# Mutating a nanobody against a Bacteroidota N-acetyltransferase

The target is an N-acetyltransferase from Bacteroidota, or possibly one domain of it.

Target sequence: MNSITYIPQDKDAFALEENGERIAEMIVDIKNGVLSVYHTGVLESAQGRGVGTSLIDAMVAHAREHQLKVFTFCPFVKRHFQRHAFEYADVWLKEE

Starting nanobody, numbered sequentially along the chain: QVQLVESGGGLVQPGGSLRLSCAASGFTSSIIFIAWFRQAPGKEREGVSWLIVKVDSKTYVDSVKDRFTISRHNANNTVYLQMNMLKPEDTAIYYCAAATRAGLLRAESSYDYWGQGTQVTVSS

All structures and binding changes here come from computed predictions of each variant's interface, not from measurements.

## L105→Y/R106→Y

Both positions lie in the binder's CDR3 and form backbone hydrogen bonds to target E25. L105 also rests against target I27, while R106 makes a salt bridge and a hydrogen bond with target D10.

In this binder, L105→Y/R106→Y greatly reduces predicted binding, so the starting design remains the running best. The mutant has no reliable placement on the target. Either the lost charge pair or the bulk of the new rings could be responsible.

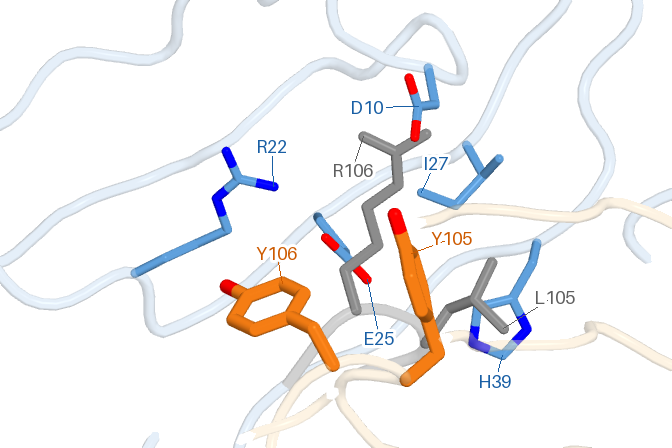
R106→Y and L105→Y near target D10, E25 and I27, with old side chains in gray, new ones in orange and target residues in blue. The close-ups each come from a single predicted structure, whose polar contacts are dashed; the discussion ignores those that don't recur across predictions.

## I52→T/L104→D

Binder I52, in CDR2, touches target H39. Binder L104, in CDR3, lies across a broad patch formed by target R22, I23, A24, E25, G41 and L43.

The predicted outcome is a strongly destabilized complex, with no dependable pose. Aspartate would bring a negative charge close to target E25 and give up leucine's nonpolar packing, though the threonine may also contribute.

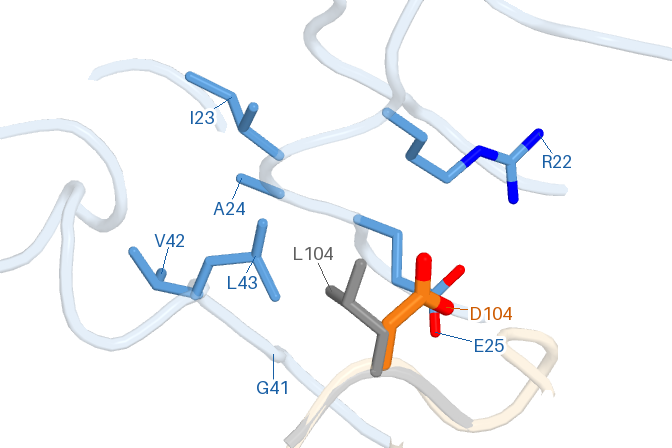
L104→D, laid onto the earlier design's pose, among target R22 to E25 and G41 to L43.

## S57→P

Binder S57, in CDR2, sits against target Y38. Proline removes its hydroxyl and restricts the backbone.

With S57→P, the binder is predicted to be on par with the running best, and the mutation is not kept. Proline still touches target Y38, which suggests that the serine hydroxyl is dispensable.

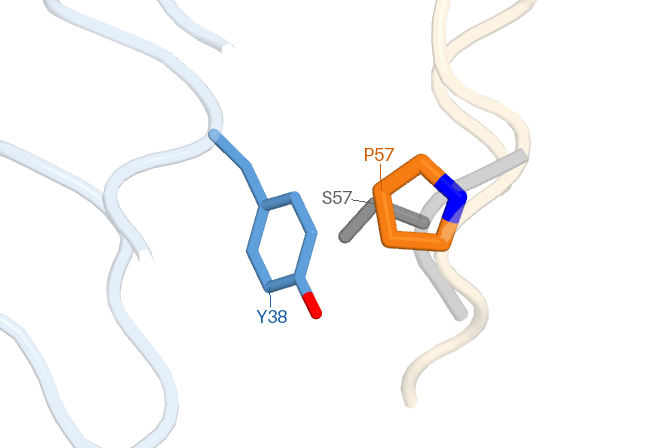
S57→P beside target Y38.

## F33→G/L104→F

Binder F33, in CDR1, leans on target H39, and binder L104 covers the target patch around A24 and L43.

F33→G/L104→F sharply reduces modelled binding, and no clear binding arrangement emerges. Glycine removes a ring from beside the histidine, while phenylalanine may fit poorly where leucine sat. This mutant cannot separate the two effects.

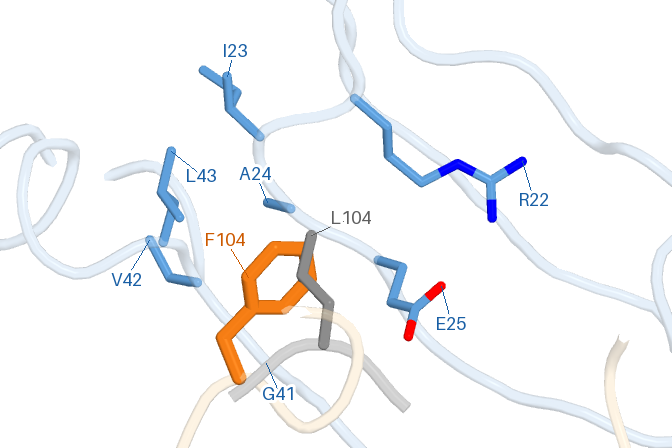
L104→F against target R22 to E25 and G41 to L43.

## I52→L

Binder I52, which contacts target H39, becomes its isomer leucine, moving the branch one carbon outward.

The computed stability of the complex is essentially unchanged, and isoleucine stays. Leucine touches target Y38 instead of H39, so one packing contact may simply compensate for the other.

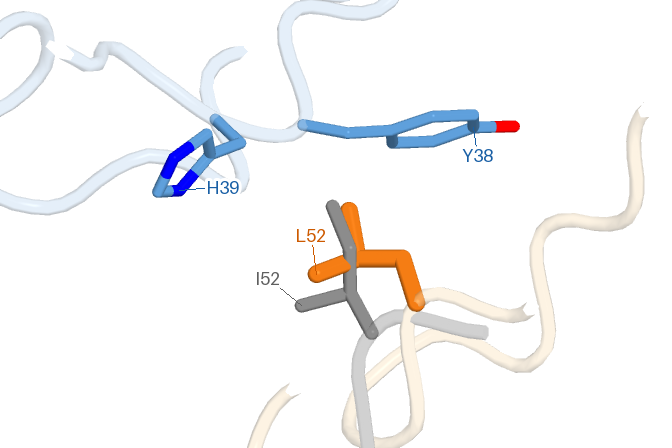
I52→L next to target Y38 and H39.

## G103→Y/L105→R

In CDR3, binder G103 makes a backbone hydrogen bond to target H39. Binder L105 makes one to target E25 and lays its side chain on target I27.

This mutant is predicted to be a poorer binder than the running best, and its position on the target is uncertain. A charged arginine is plausibly a bad partner for the nonpolar I27, and tyrosine may be too large for position 103.

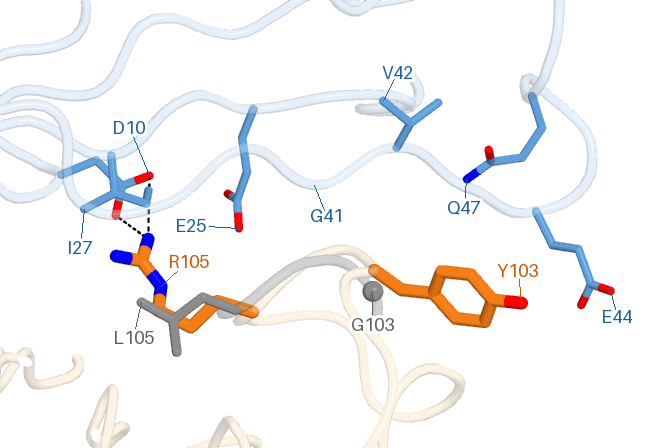
L105→R and G103→Y, with target residues including E25, I27, G41 and V42.

## R101→H/G103→L

Binder R101, in CDR3, has no persistent contact with the target. Binder G103 holds target H39 through its backbone but has no side chain to offer.

In this binder, R101→H/G103→L boosts predicted binding, and the mutant becomes the running best. L103 keeps the backbone bond and adds packing against target L43, while H101 still makes no lasting contact. Elsewhere, binder V55 leaves target F73, and binder R106 now pairs with target D12. The new contact between leucines is the likeliest source of the gain, but neither mutation is tested alone.

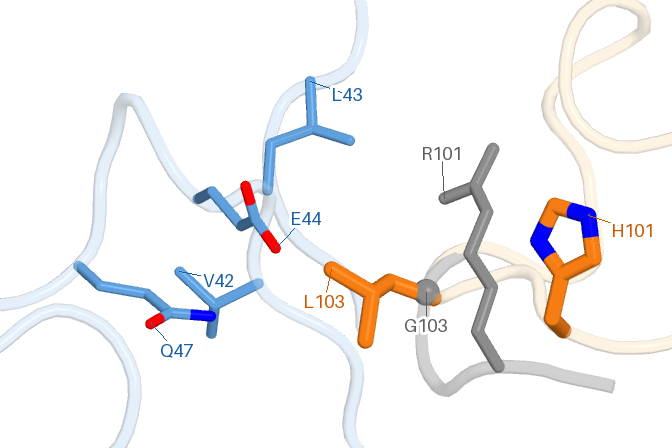
G103→L and R101→H, with target V42, L43, E44 and Q47.

## I52→W/R106→N

In the running best, binder I52 touches target H39, and binder R106 forms a salt bridge with target D12.

The modelled outcome is a severely destabilized complex that lacks a trustworthy pose. Tryptophan may crowd a site that accommodates isoleucine or leucine, and asparagine cannot maintain the salt bridge.

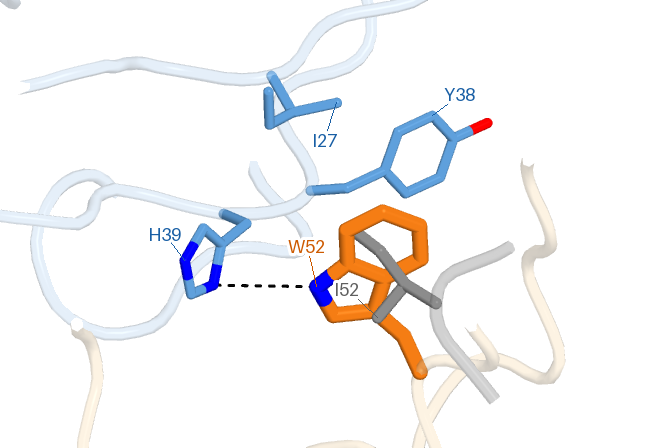
I52→W near target I27, Y38 and H39.

## I52→N/S57→V

These CDR2 residues meet neighbours on one target strand: binder I52 contacts H39, and binder S57 contacts Y38.

I52→N/S57→V is expected to make a far poorer binder than the running best, and its contacts cannot be assigned with confidence. Since position 57 tolerates proline, suspicion falls on the polar asparagine replacing a hydrophobic residue, although valine is not cleared.

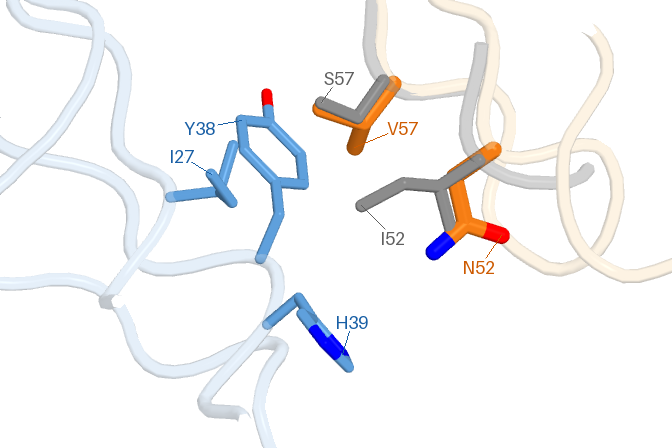
S57→V and I52→N, superimposed on the earlier design's pose, with target I27, Y38 and H39.

## V55→I/L104→V

Binder V55, in CDR2, rests on target Y38. Binder L104 spans target R22 to E25, along with G41 and L43.

Together, the mutations greatly reduce predicted binding and leave no well-defined pose. Both preserve hydrophobic character, so shape probably matters. Valine may be too short to cover leucine's patch, or isoleucine may crowd the tyrosine.

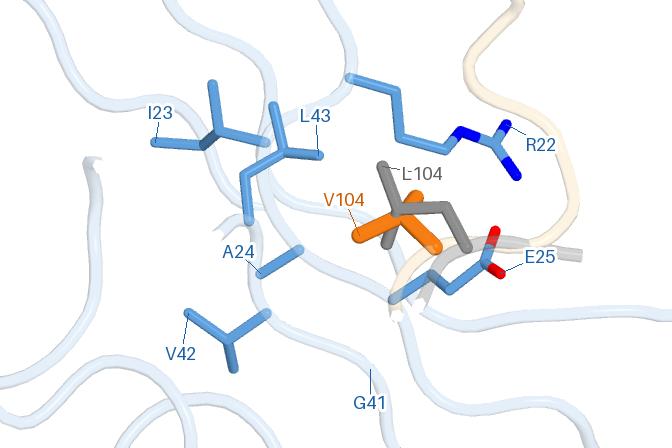
L104→V facing target R22 to E25 and G41 to L43.

## L103→F

Binder L103 packs against target L43 and bonds through its backbone to target H39.

On its own, L103→F is predicted to destabilize the complex, so leucine is retained. No reliable pose is available to show why. A rigid aromatic ring may fit less well than a branched aliphatic chain, which would agree with the earlier mutant carrying tyrosine here.

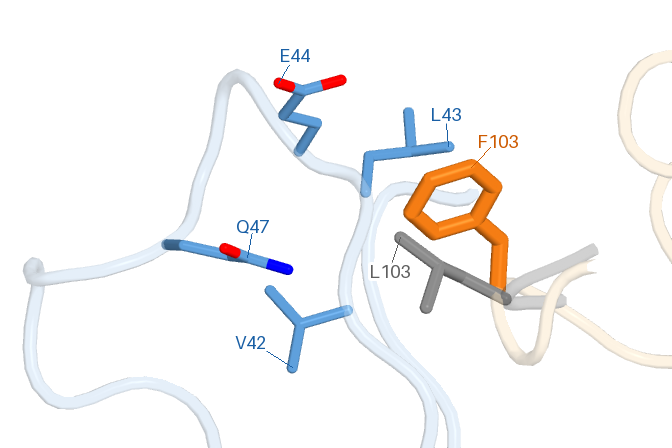
L103→F near target V42, L43, E44 and Q47.

## L105→F/R106→N

Binder L105 contacts target I27 and bonds to target E25 through its backbone. Binder R106 pairs with target D12.

The prediction is for a poorer binder than the running best. F105 preserves leucine's contacts, but N106 only grazes target R22 and E25. Binder I52 loses target H39, and binder L104 loses target G41. These losses and the missing salt bridge seem to outweigh two other changes: binder V55 regains target F73, and the binder's framework residue D62 is no longer near the like charge of target D12.

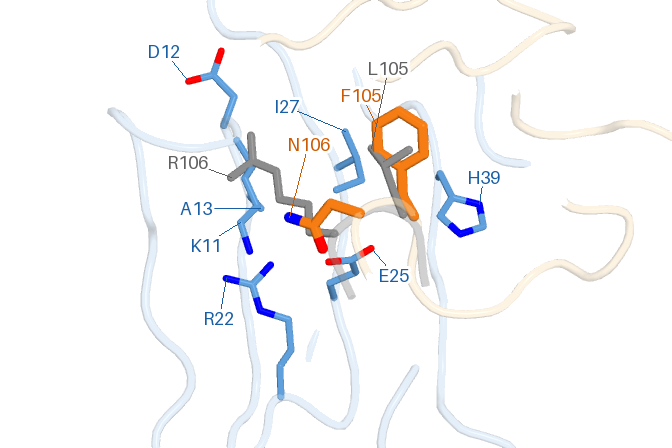
R106→N and L105→F, with target residues including D12, R22, E25 and I27.

## S57→L/R106→H

Binder S57 touches only Y38 on the target, and binder R106 supplies the salt bridge to target D12.

In this binder, S57→L/R106→H does not appreciably alter predicted binding, and neither mutation is carried forward. L57 reaches target I27 as well as Y38. H106 packs against target E25 and hydrogen bonds to it, and binder D62 no longer sits close to target D12. These changes may roughly repay the loss of the salt bridge.

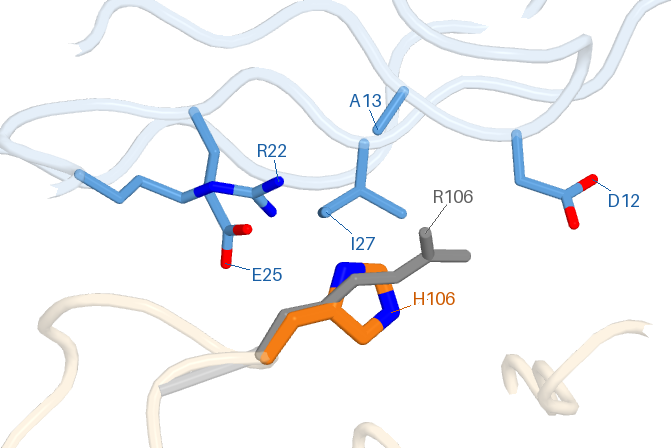
R106→H among target D12, A13, R22, E25 and I27.

## I52→V/L105→R

Binder I52, against target H39, is shortened by one carbon. Binder L105, against target I27, becomes long and positively charged.

The computed outcome is a much less stable complex with no settled pose. Both mutants containing R105 fare worse, consistent with a dislike of charge beside target I27, but each carries a second mutation that could contribute.

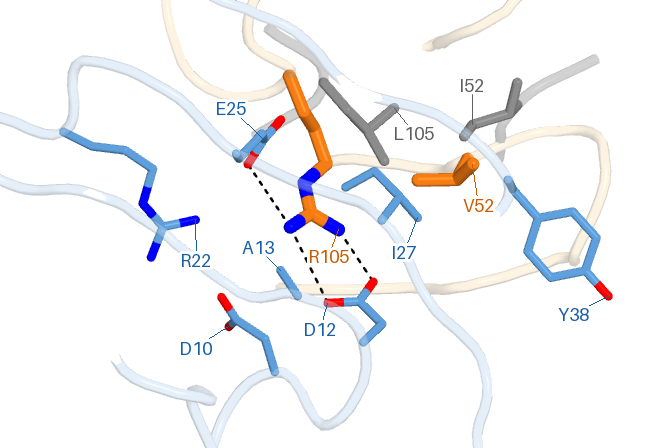
L105→R and I52→V, with target residues including E25, I27 and Y38.

## S57→Y/R106→Q

Binder S57, beside target Y38, gains an aromatic ring. Binder R106, paired with target D12, becomes neutral but stays polar.

This mutant is predicted to bind better than the running best and takes its place. The pose shifts, with Y57 lying against target I27 and Y38, and Q106 against target K11. Binder V55 recovers target F73 and binder D62 moves clear of target D12, while binder L104 gives up target I23 and G41. Broader packing by tyrosine and relief of charge repulsion are plausible reasons, though the credit belongs to the pair.

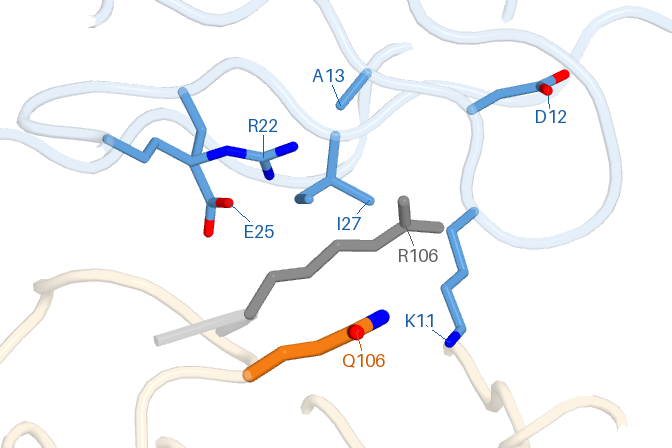
R106→Q, with target residues including K11, D12 and E25.

## I32→A

Binder I32 lies in CDR1, next to F33, and makes no consistent contact with the target.

Here I32→A boosts modelled binding and joins the running best. Alanine makes no consistent contact either, so the contacts do not explain the gain. An indirect effect on the shape of the loop is possible.

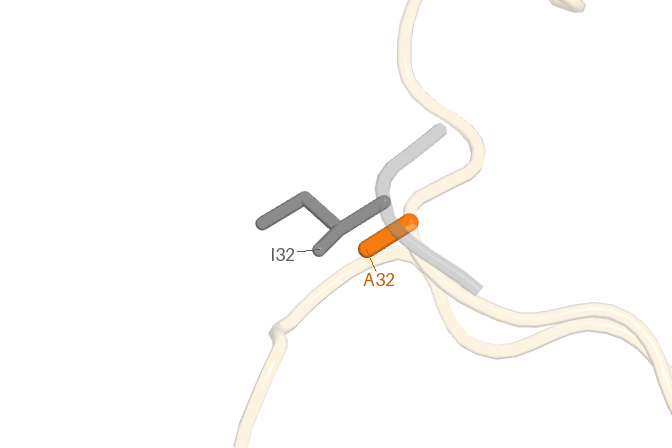
I32→A, with no target residue close enough to be drawn.

## L104→Y

In the current running best, binder L104 nestles against target R22, I23, A24, E25 and L43.

The predicted outcome of L104→Y is a destabilized complex, and leucine stays. Tyrosine hydrogen bonds to the backbone of target R22 and I23 and still covers R22 to E25, but it no longer touches L43. Binder L103 picks up target G41 and V42, while binder I52 loses target H39. The added hydrogen bonds apparently fail to make up for the disturbed packing.

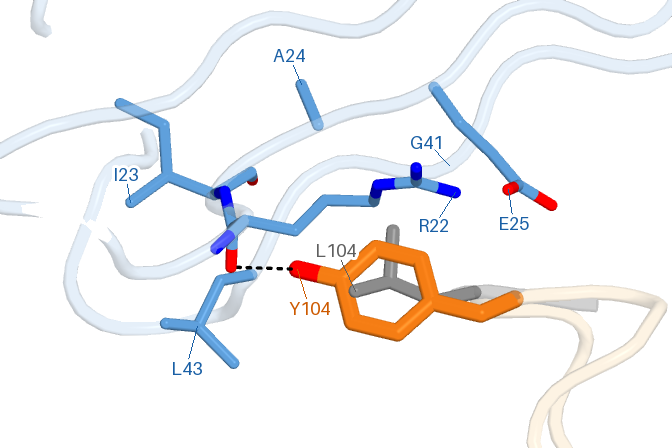
L104→Y among target R22 to E25, G41 and L43.

## F33→Y/Y57→L

Binder F33, packed against target H39, gains a hydroxyl. Binder Y57, covering target I27 and Y38, loses its ring.

F33→Y/Y57→L is expected to bind far more poorly than the running best and is set aside. In a shifted pose, Y33 hydrogen bonds to target H39, and binder L103 loses its backbone bond to that residue. L57 touches only target Y38, which binder V55 leaves. In the binder's framework, K65 forms salt bridges with target D12 and D29, while D62 approaches the like charge of D12. Since L57 is tolerated in an earlier mutant, the new hydroxyl competing for H39 is a reasonable, unproven explanation.

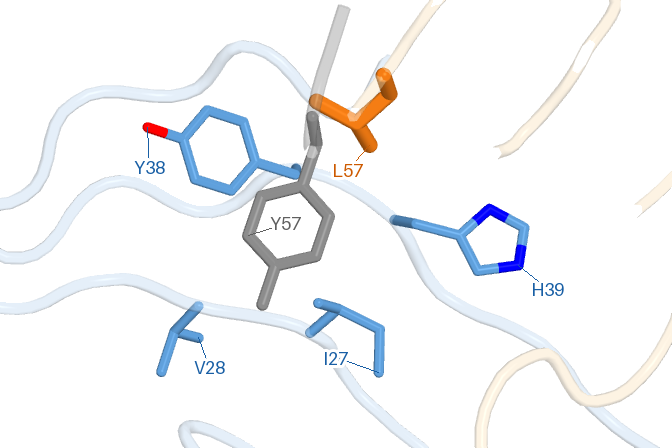
Y57→L near target I27, V28, Y38 and H39.

## The final design: I32→A/S57→Y/R101→H/G103→L/R106→Q

The best design overall is the one completed by I32→A: QVQLVESGGGLVQPGGSLRLSCAASGFTSSIAFIAWFRQAPGKEREGVSWLIVKVDYKTYVDSVKDRFTISRHNANNTVYLQMNMLKPEDTAIYYCAAATHALLLQAESSYDYWGQGTQVTVSS

It is predicted to bind far better than the starting nanobody, with moderate confidence in the modelled interface.

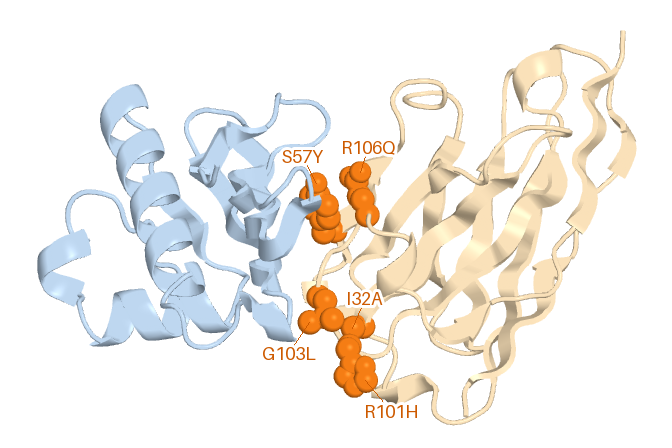
The whole final complex, with the target in pale blue, the binder in pale orange and the side chains that differ from the start as orange spheres.

## What this target wants from a binder

The predictions favor a run of leucines at binder positions 103 to 105. L103 and L105 anchor CDR3 through backbone hydrogen bonds to target H39 and E25, respectively, and L104 covers target R22 to E25 and L43. Every mutant replacing L104 fares worse, although only tyrosine is tested alone.

Around target Y38 and H39, the predictions favor hydrophobic packing from the binder: phenylalanine at 33, isoleucine or leucine at 52, and valine at 55. Tyrosine at 57, which also reaches target I27, is favored together with glutamine at 106, so the arginine salt bridge appears replaceable. Alanine is preferred to isoleucine at 32 despite making no steady contact.

The predictions argue against aromatic rings at binder positions 103 and 104. Less directly, because the evidence comes from paired mutations, they disfavor charge at 104 or 105, polar or very bulky residues at 52, and glycine or tyrosine at 33. New hydrogen bonds or salt bridges do not appear to help when they come at the cost of the existing packing and backbone bonds.